# Shaping a nanobody against a Dorea HNH nuclease domain-containing protein

A lysine projects from a helix of our target, placing a positive charge beside a patch of isoleucines. The target is an HNH nuclease domain-containing protein from Dorea, possibly just one domain of it, and the binder is a nanobody.

Target sequence: MEEAEFPKCRIYLPTARKLQSRNIKIRYKTLRDVSNRFISRKDVRKYIFEQKGKKCYLCGSEKDLQIDHIISVYKGAKEMISCDIINSYGNLMPICRKCNAQKSVEEL

Starting nanobody: QVQLQESGGGLVQAGGSLRLSCAASGSIGKYAVMTWYRQAPGKQREWVATMLGDGSKFYASSVEGRFTLSRDNAKNTVYLQMNSLKPEDTAVYYCNLNQGHRSYWGQGTQVTVSS

Every structure and binding outcome here is computed, and none is measured. Numbering runs sequentially along each chain, without an antibody scheme.

Initially, the binder's Tyr37 and Arg45 meet target Glu79, while its Val33, Trp47 and Phe58 cover target isoleucines. Binder Asn96 hydrogen-bonds to the lysine, target Lys75. Each round alters the parent sequence, meaning the best design so far.

## Round 1: Phe58 to Tyr

Binder Phe58, in CDR2, rests against target Ile85. Carrying Tyr here, the complex appears more stable in prediction than with the parent sequence. Tyr58 keeps the same contact, which leaves the gain unexplained. The replacement is carried forward.

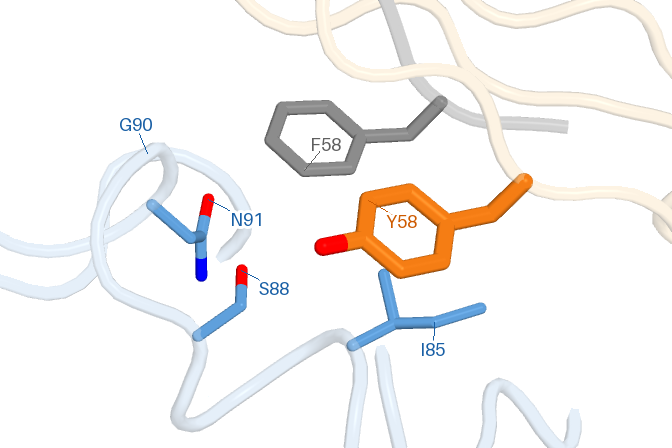
Phe58 to Tyr beside target Ile85, Ser88, Gly90 and Asn91, with the old side chain gray, the new one orange and target residues blue. The close-ups each come from a single predicted structure, whose polar contacts are dashed; a bond that most other predictions lack is treated as absent in the text.

## Round 2: Val33 to Trp

Val33, in CDR1, lies against target Ile70 and Ile71. Trp here is expected to lower affinity sharply, so Val stays. No reliable binding arrangement emerges, probably because the double ring overfills a space suited to valine.

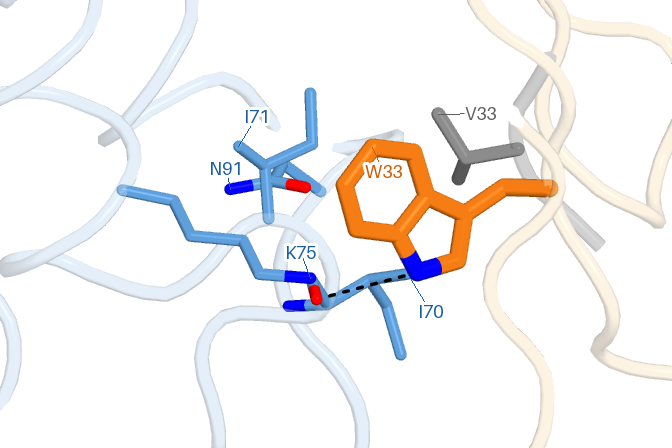
Val33 to Trp near target Ile70, Ile71, Lys75 and Asn91.

## Round 3: Tyr31 to Lys

Tyr31, also in CDR1, covers target Met93. Lys is predicted to make the nanobody a much looser binder and is dropped. The variant cannot be placed with confidence; a flexible, charged chain may substitute poorly for a ring against methionine.

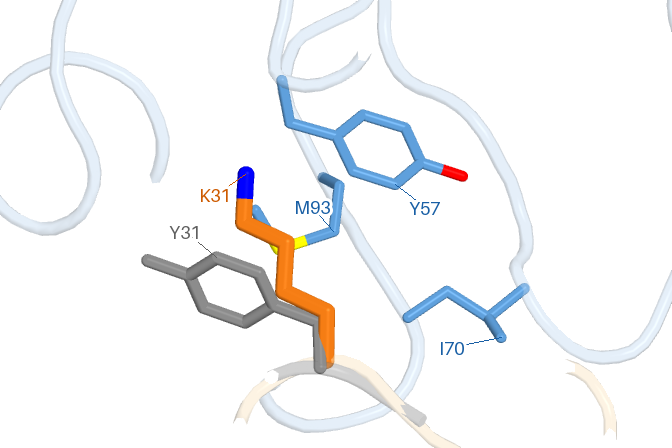
Tyr31 to Lys, overlaid on the parent pose near target Tyr57, Ile70 and Met93.

## Round 4: Asp54 to Ser, Gly100 to Ser, His101 to Ser, Ser103 to Tyr

In CDR2, Asp54 grazes target Tyr89 and Gly90. In CDR3, Gly100 brushes target Tyr57 and Leu58, His101 lies against target Leu58, Lys103 and Glu106, and Ser103 hydrogen-bonds to target Lys75. The modelled complex bearing all four replacements is likely far looser than with the parent sequence, which stands. Its geometry is uncertain. Losing the histidine's packing could matter, but no single change can be blamed.

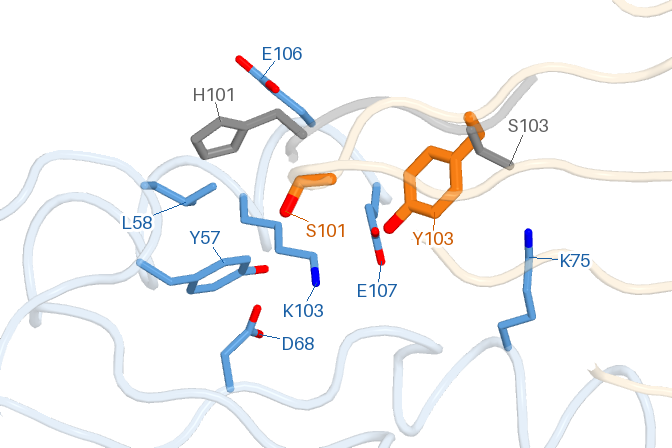
His101 to Ser and Ser103 to Tyr, overlaid on the parent pose near target Leu58, Lys75, Lys103 and Glu106.

## Round 5: Tyr31 to Leu

Leu offers target Met93 a nonpolar partner in place of the binder's tyrosine. Carrying it, the computed complex appears far less stable, and Tyr remains. No dependable pose is found, suggesting that hydrophobicity alone is insufficient and a flat ring matters.

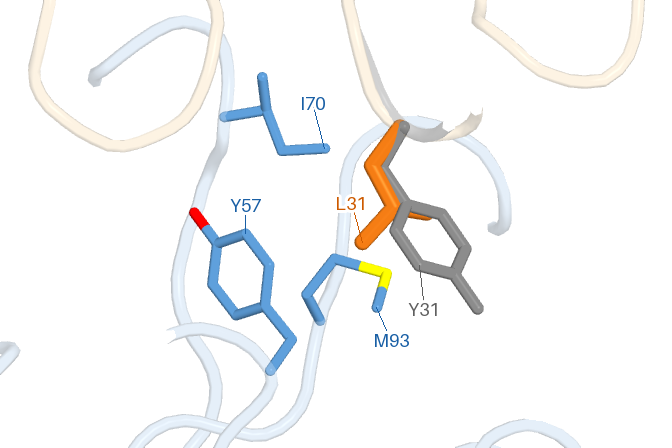
Tyr31 to Leu, overlaid on the parent pose near target Tyr57, Ile70 and Met93.

## Round 6: Val33 to Tyr

Tyr replaces the valine facing target Ile70 and Ile71. This is expected to lower affinity greatly, and Val is kept. As with Trp, the binder has no clear placement, so both results point to limited room.

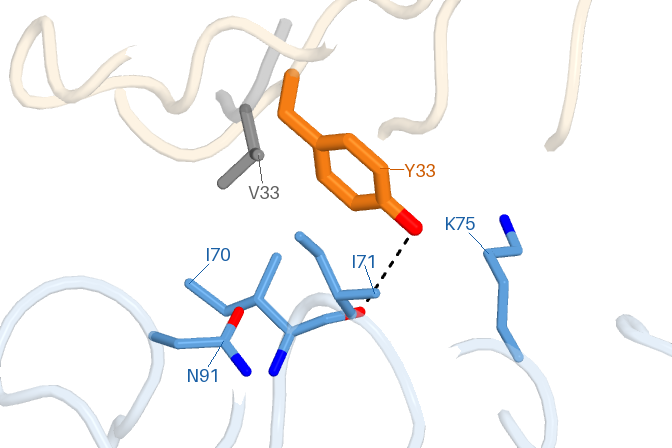
Val33 to Tyr near target Ile70, Ile71, Lys75 and Asn91.

## Round 7: Asp54 to Gly

Binder Asp54 only skims target Tyr89 and Gly90. Gly is predicted to make a much looser binder and is discarded. There is no trustworthy pose, and such faint contacts do not explain the loss. Glycine may leave CDR2 too flexible.

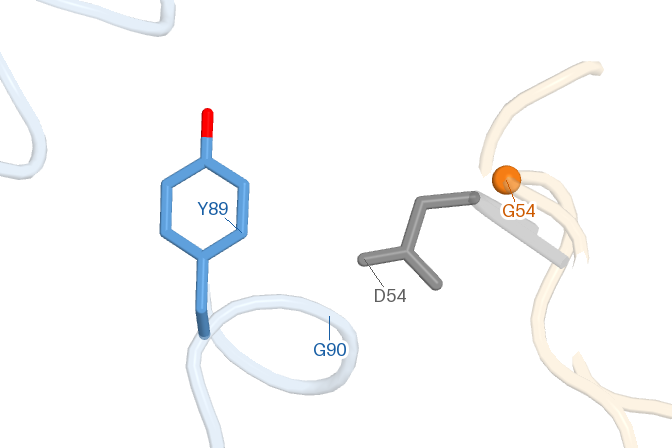
Asp54 to Gly, overlaid on the parent pose near target Tyr89 and Gly90.

## Round 8: Thr50 to Val, Leu52 to His, Asp54 to Gly, Asn98 to Lys

In CDR2, Thr50 brushes target Ile71, Leu52 covers target Gly90, and Asp54 skims target Tyr89 and Gly90. In CDR3, Asn98 hydrogen-bonds to target Lys75. The complex bearing these replacements is predicted to be far looser, and none is kept. Its arrangement is unresolved. Lysine facing lysine could repel, but Asp54 to Gly is already damaging alone.

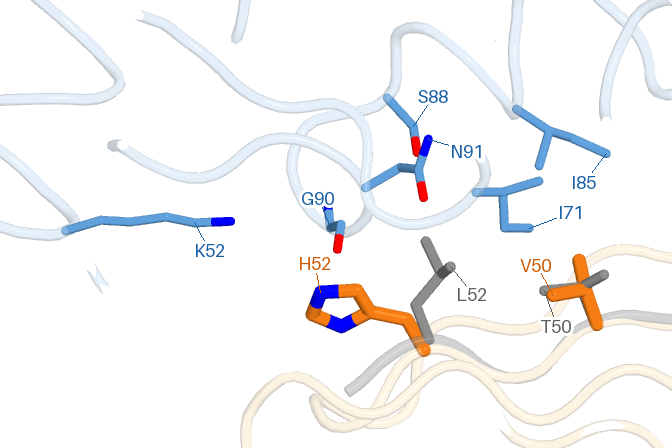
Leu52 to His and Thr50 to Val, overlaid on the parent pose near target Ile71, Ile85, Gly90 and Asn91.

## Round 9: Gly100 to Asp

Binder Gly100 lightly contacts target Tyr57 and Leu58. Carrying Asp, the modelled complex appears much less stable, so Gly stays. No convincing pose results. A carboxylate beside leucine might lose water without gaining a polar partner.

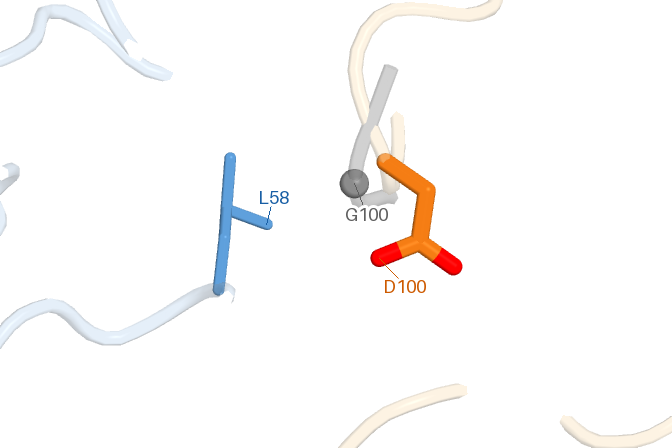
Gly100 to Asp beside target Leu58.

## Round 10: Thr35 to Tyr

Thr35, in CDR1, just reaches target Ile71. Tyr here is expected to lower affinity steeply and is not adopted. The binder's position becomes uncertain, perhaps through crowding: a light contact need not mean room for a ring.

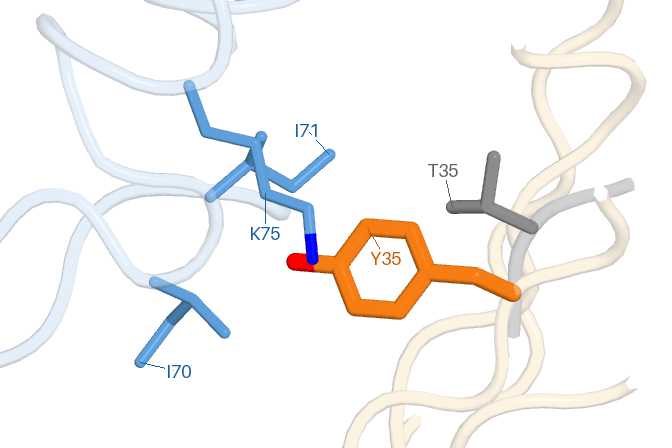
Thr35 to Tyr near target Ile70, Ile71 and Lys75.

## Round 11: Tyr31 to Asp, Tyr58 to Leu, Asn96 to Gln, Gly100 to Asp

Binder Tyr31 and Tyr58 cover target Met93 and Ile85, respectively. In CDR3, Asn96 hydrogen-bonds to target Lys75, and Gly100 grazes target Tyr57 and Leu58. Together, the replacements are predicted to make a far looser binder, leaving the parent sequence unchanged. No reliable contacts can be read. Asp100 alone could account for this, and losing the ring at 31 may contribute.

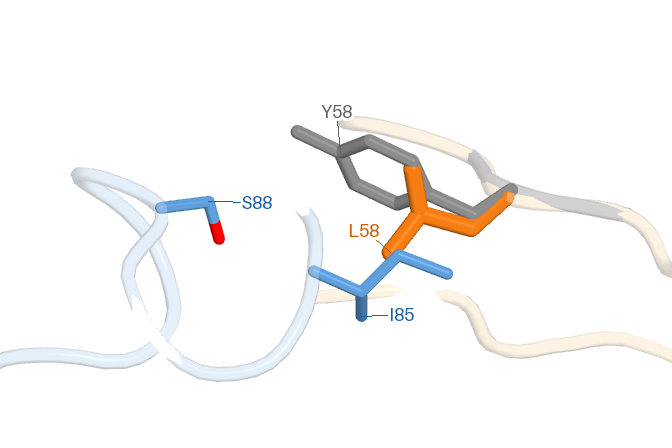
Tyr58 to Leu, overlaid on the parent pose near target Ile85 and Ser88.

## Round 12: Asn98 to Glu

Binder Asn98 hydrogen-bonds to target Lys75. The modelled complex bearing Glu is likely far tighter than with the parent sequence. Glu98 forms a salt bridge with the same lysine. The gain probably comes from adding charge attraction, which can be especially strong where nonpolar neighbors limit screening by water. Glu98 joins Tyr58 in the parent sequence.

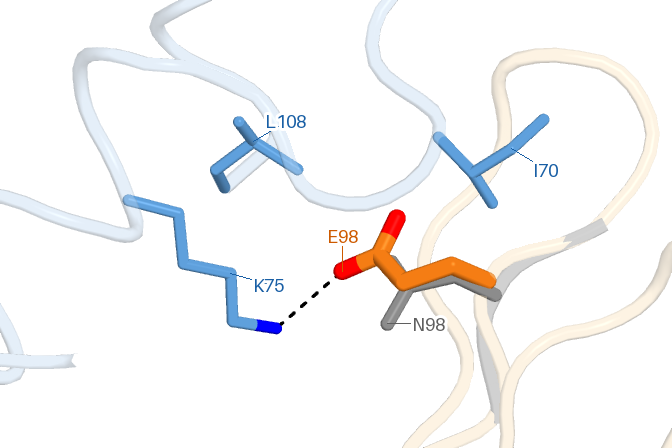
Asn98 to Glu near target Ile70, Lys75 and Leu108.

## Round 13: Tyr31 to His

His puts a smaller ring where binder Tyr31 meets target Met93. Carrying it, the computed complex appears about as stable as before, and Tyr is retained. His31 lies against target Met93 and Tyr57. Set beside Lys and Leu, this supports a preference for a flat aromatic side chain.

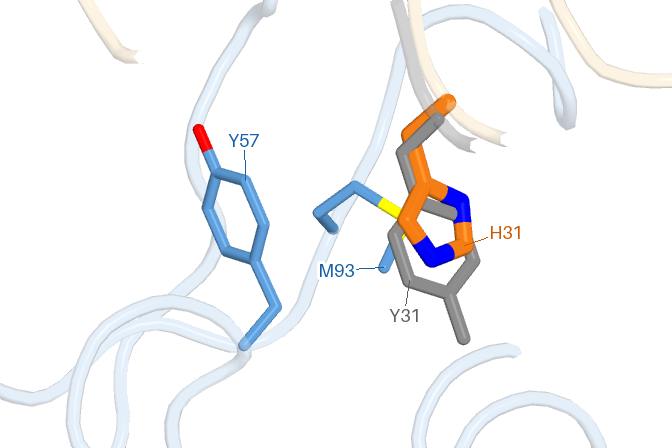
Tyr31 to His beside target Tyr57 and Met93.

## Round 14: Asn96 to Trp

Binder Asn96 is another hydrogen-bond partner of target Lys75. Trp here is expected to lower affinity severely, so Asn stays. The variant finds no settled pose. Tryptophan is bulky and lacks an oxygen to accept the lysine's hydrogen bond, and either feature could be responsible.

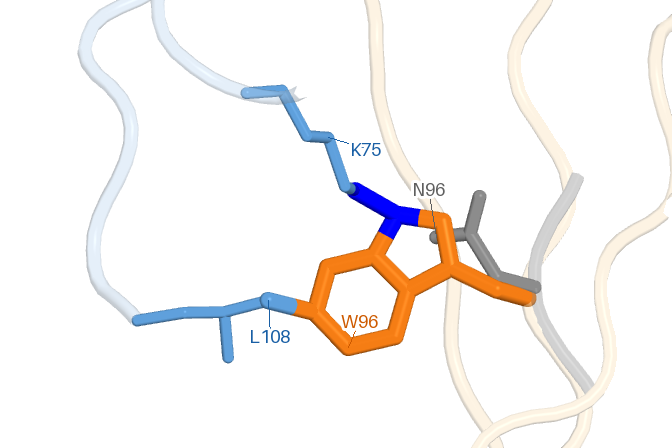
Asn96 to Trp near target Lys75 and Leu108.

## Round 15: Tyr31 to Leu, Gly53 to Ser, Ser56 to Asn, Arg102 to Tyr

Binder Tyr31 covers target Met93 and binder Gly53 grazes target Gly90, while Ser56 in CDR2 and Arg102 in CDR3 make no lasting contact. The set is predicted to make a much looser binder and is dropped.

Leu31 touches target Tyr57 and Met93, but the other new residues have no steady partner. The nanobody shifts: its His101 gains contact with target Gln102 and Glu106, and its Ser103 loses the hydrogen bond to target Lys75. That loss and the missing ring are plausible causes, though neither is isolated here.

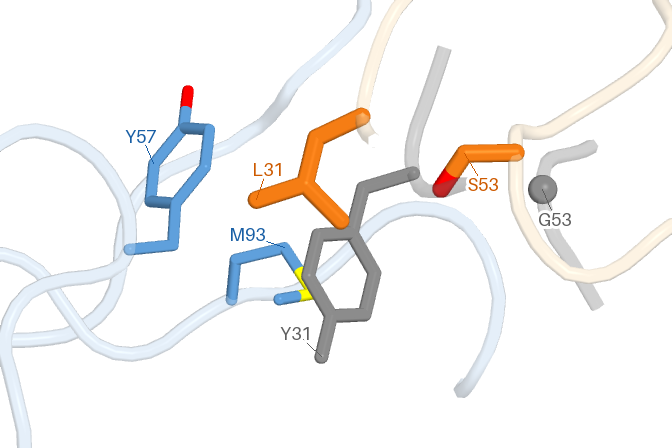
Tyr31 to Leu and Gly53 to Ser, with target Tyr57 and Met93.

## Round 16: Gly53 to Asp

Gly53, in CDR2, sits at the edge of target Gly90. The complex bearing Asp is predicted to be far looser, so Gly remains. Asp53 makes no persistent contact. Elsewhere, binder His101 picks up target Glu106, and binder Ser103 again lets go of target Lys75. A side chain here may disturb a turn that relies on glycine's backbone freedom.

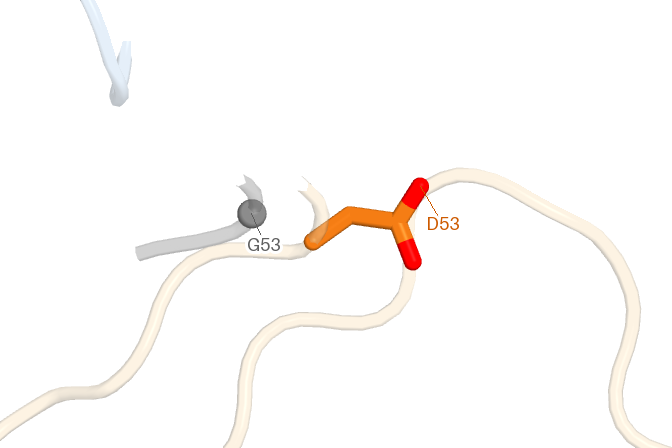
Gly53 to Asp, with no target residue near enough to draw.

## Round 17: Gly100 to Leu

Binder Gly100 now brushes only target Leu58. Carrying Leu, the modelled complex appears about as stable as with the parent sequence, which is kept. Leu100 makes the same marginal contact. The trouble with Asp may therefore be charge more than size, although that test used an earlier parent.

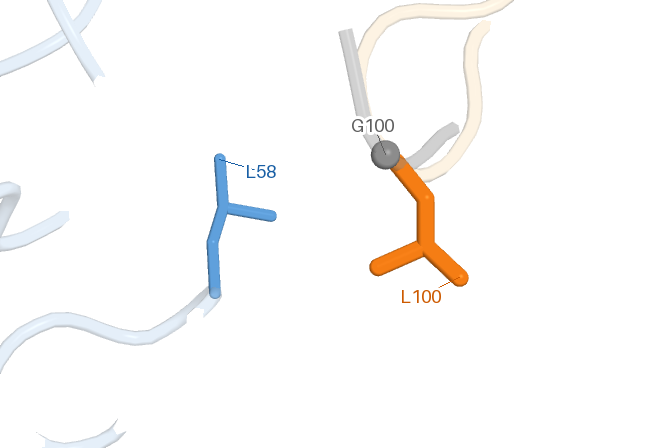
Gly100 to Leu beside target Leu58.

## Round 18: His101 to Arg

Binder His101 lies against target Leu58, Ile95 and Lys103 and hydrogen-bonds to target Asp68. Arg here is expected to raise affinity. It keeps that packing, forms a salt bridge with target Asp68, and adds hydrogen bonds to the target's Asn100 side chain and Cys99 and Asn100 backbone. Its long stem and charged tip seem to suit this mixed surface, outweighing the nearby positive charge of target Lys103. Arg101 is carried forward.

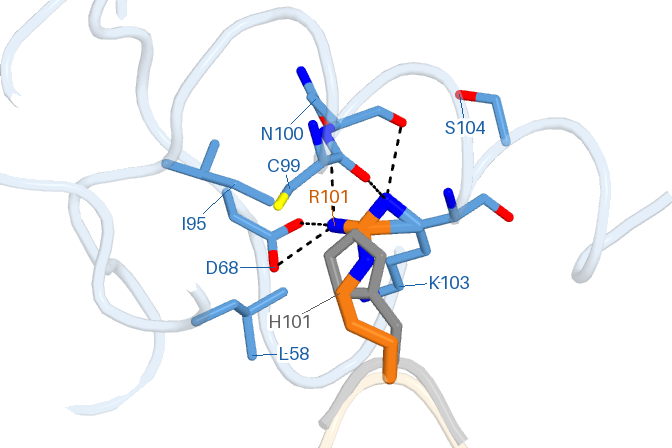
His101 to Arg among target Leu58, Asp68, Ile95, Cys99, Asn100 and Lys103.

## Round 19: Tyr31 to His, Thr50 to Ile, Leu52 to Met, Tyr58 to Phe

Binder Tyr31 now rests on target Tyr57 and Met93. In CDR2, Thr50 grazes target Ile71, Leu52 covers target Gly90, and Tyr58 meets target Ile85. These replacements are predicted to make a tighter binder, and all are kept.

Ile50 packs against target Ile71 and Ile81, and Met52 spans target Gly90 and Asn91. His31 retains only target Met93, Phe58 keeps target Ile85, and binder Trp47 gains a hydrogen bond to the backbone of target Met80. Fuller nonpolar packing from CDR2 is a reasonable explanation, but no single replacement can claim the gain.

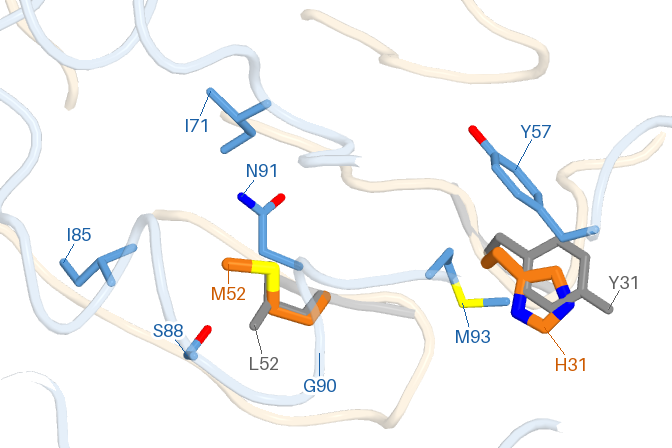
Leu52 to Met and Tyr31 to His, with target Tyr57, Gly90, Asn91 and Met93.

## The resulting design

The best design overall comes from round 19: QVQLQESGGGLVQAGGSLRLSCAASGSIGKHAVMTWYRQAPGKQREWVAIMMGDGSKFYASSVEGRFTLSRDNAKNTVYLQMNSLKPEDTAVYYCNLEQGRRSYWGQGTQVTVSS

It is predicted to bind far more tightly than the starting nanobody, with a confidently modelled interface. It carries His31, Ile50, Met52, Glu98 and Arg101, while position 58 has returned to Phe.

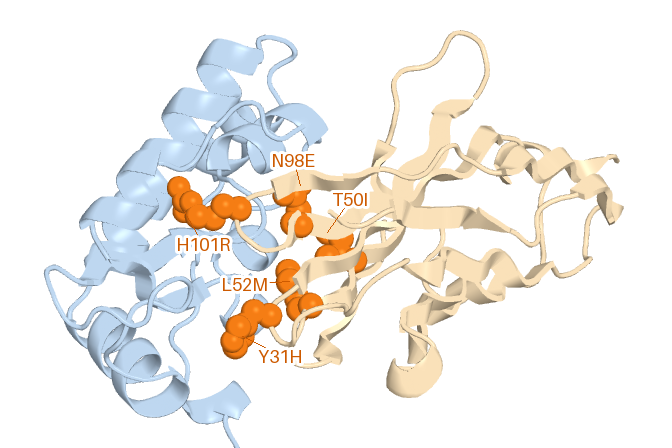
The final complex, with the target pale blue, the binder pale orange and side chains that differ from the start as orange spheres.

## What this target wants

The predictions favor complementary charges around a nonpolar patch. Binder Glu98 and Asn96 engage target Lys75, binder Arg101 pairs with target Asp68, and the unvaried framework Arg45 pairs with target Glu79.

For packing, they favor compact Val33, together with Trp47, Ile50 and an aromatic residue at 58, over the target's isoleucines. Binder Met52 extends this surface across target Gly90 and Asn91, and a Tyr or His ring at 31 suits target Met93.

In the binder, they disfavor large rings at 33, 35 and 96, Lys or Leu at 31, and Asp at 100. They also favor keeping Gly53 and Asp54, which scarcely contact the target yet may hold CDR2 in shape.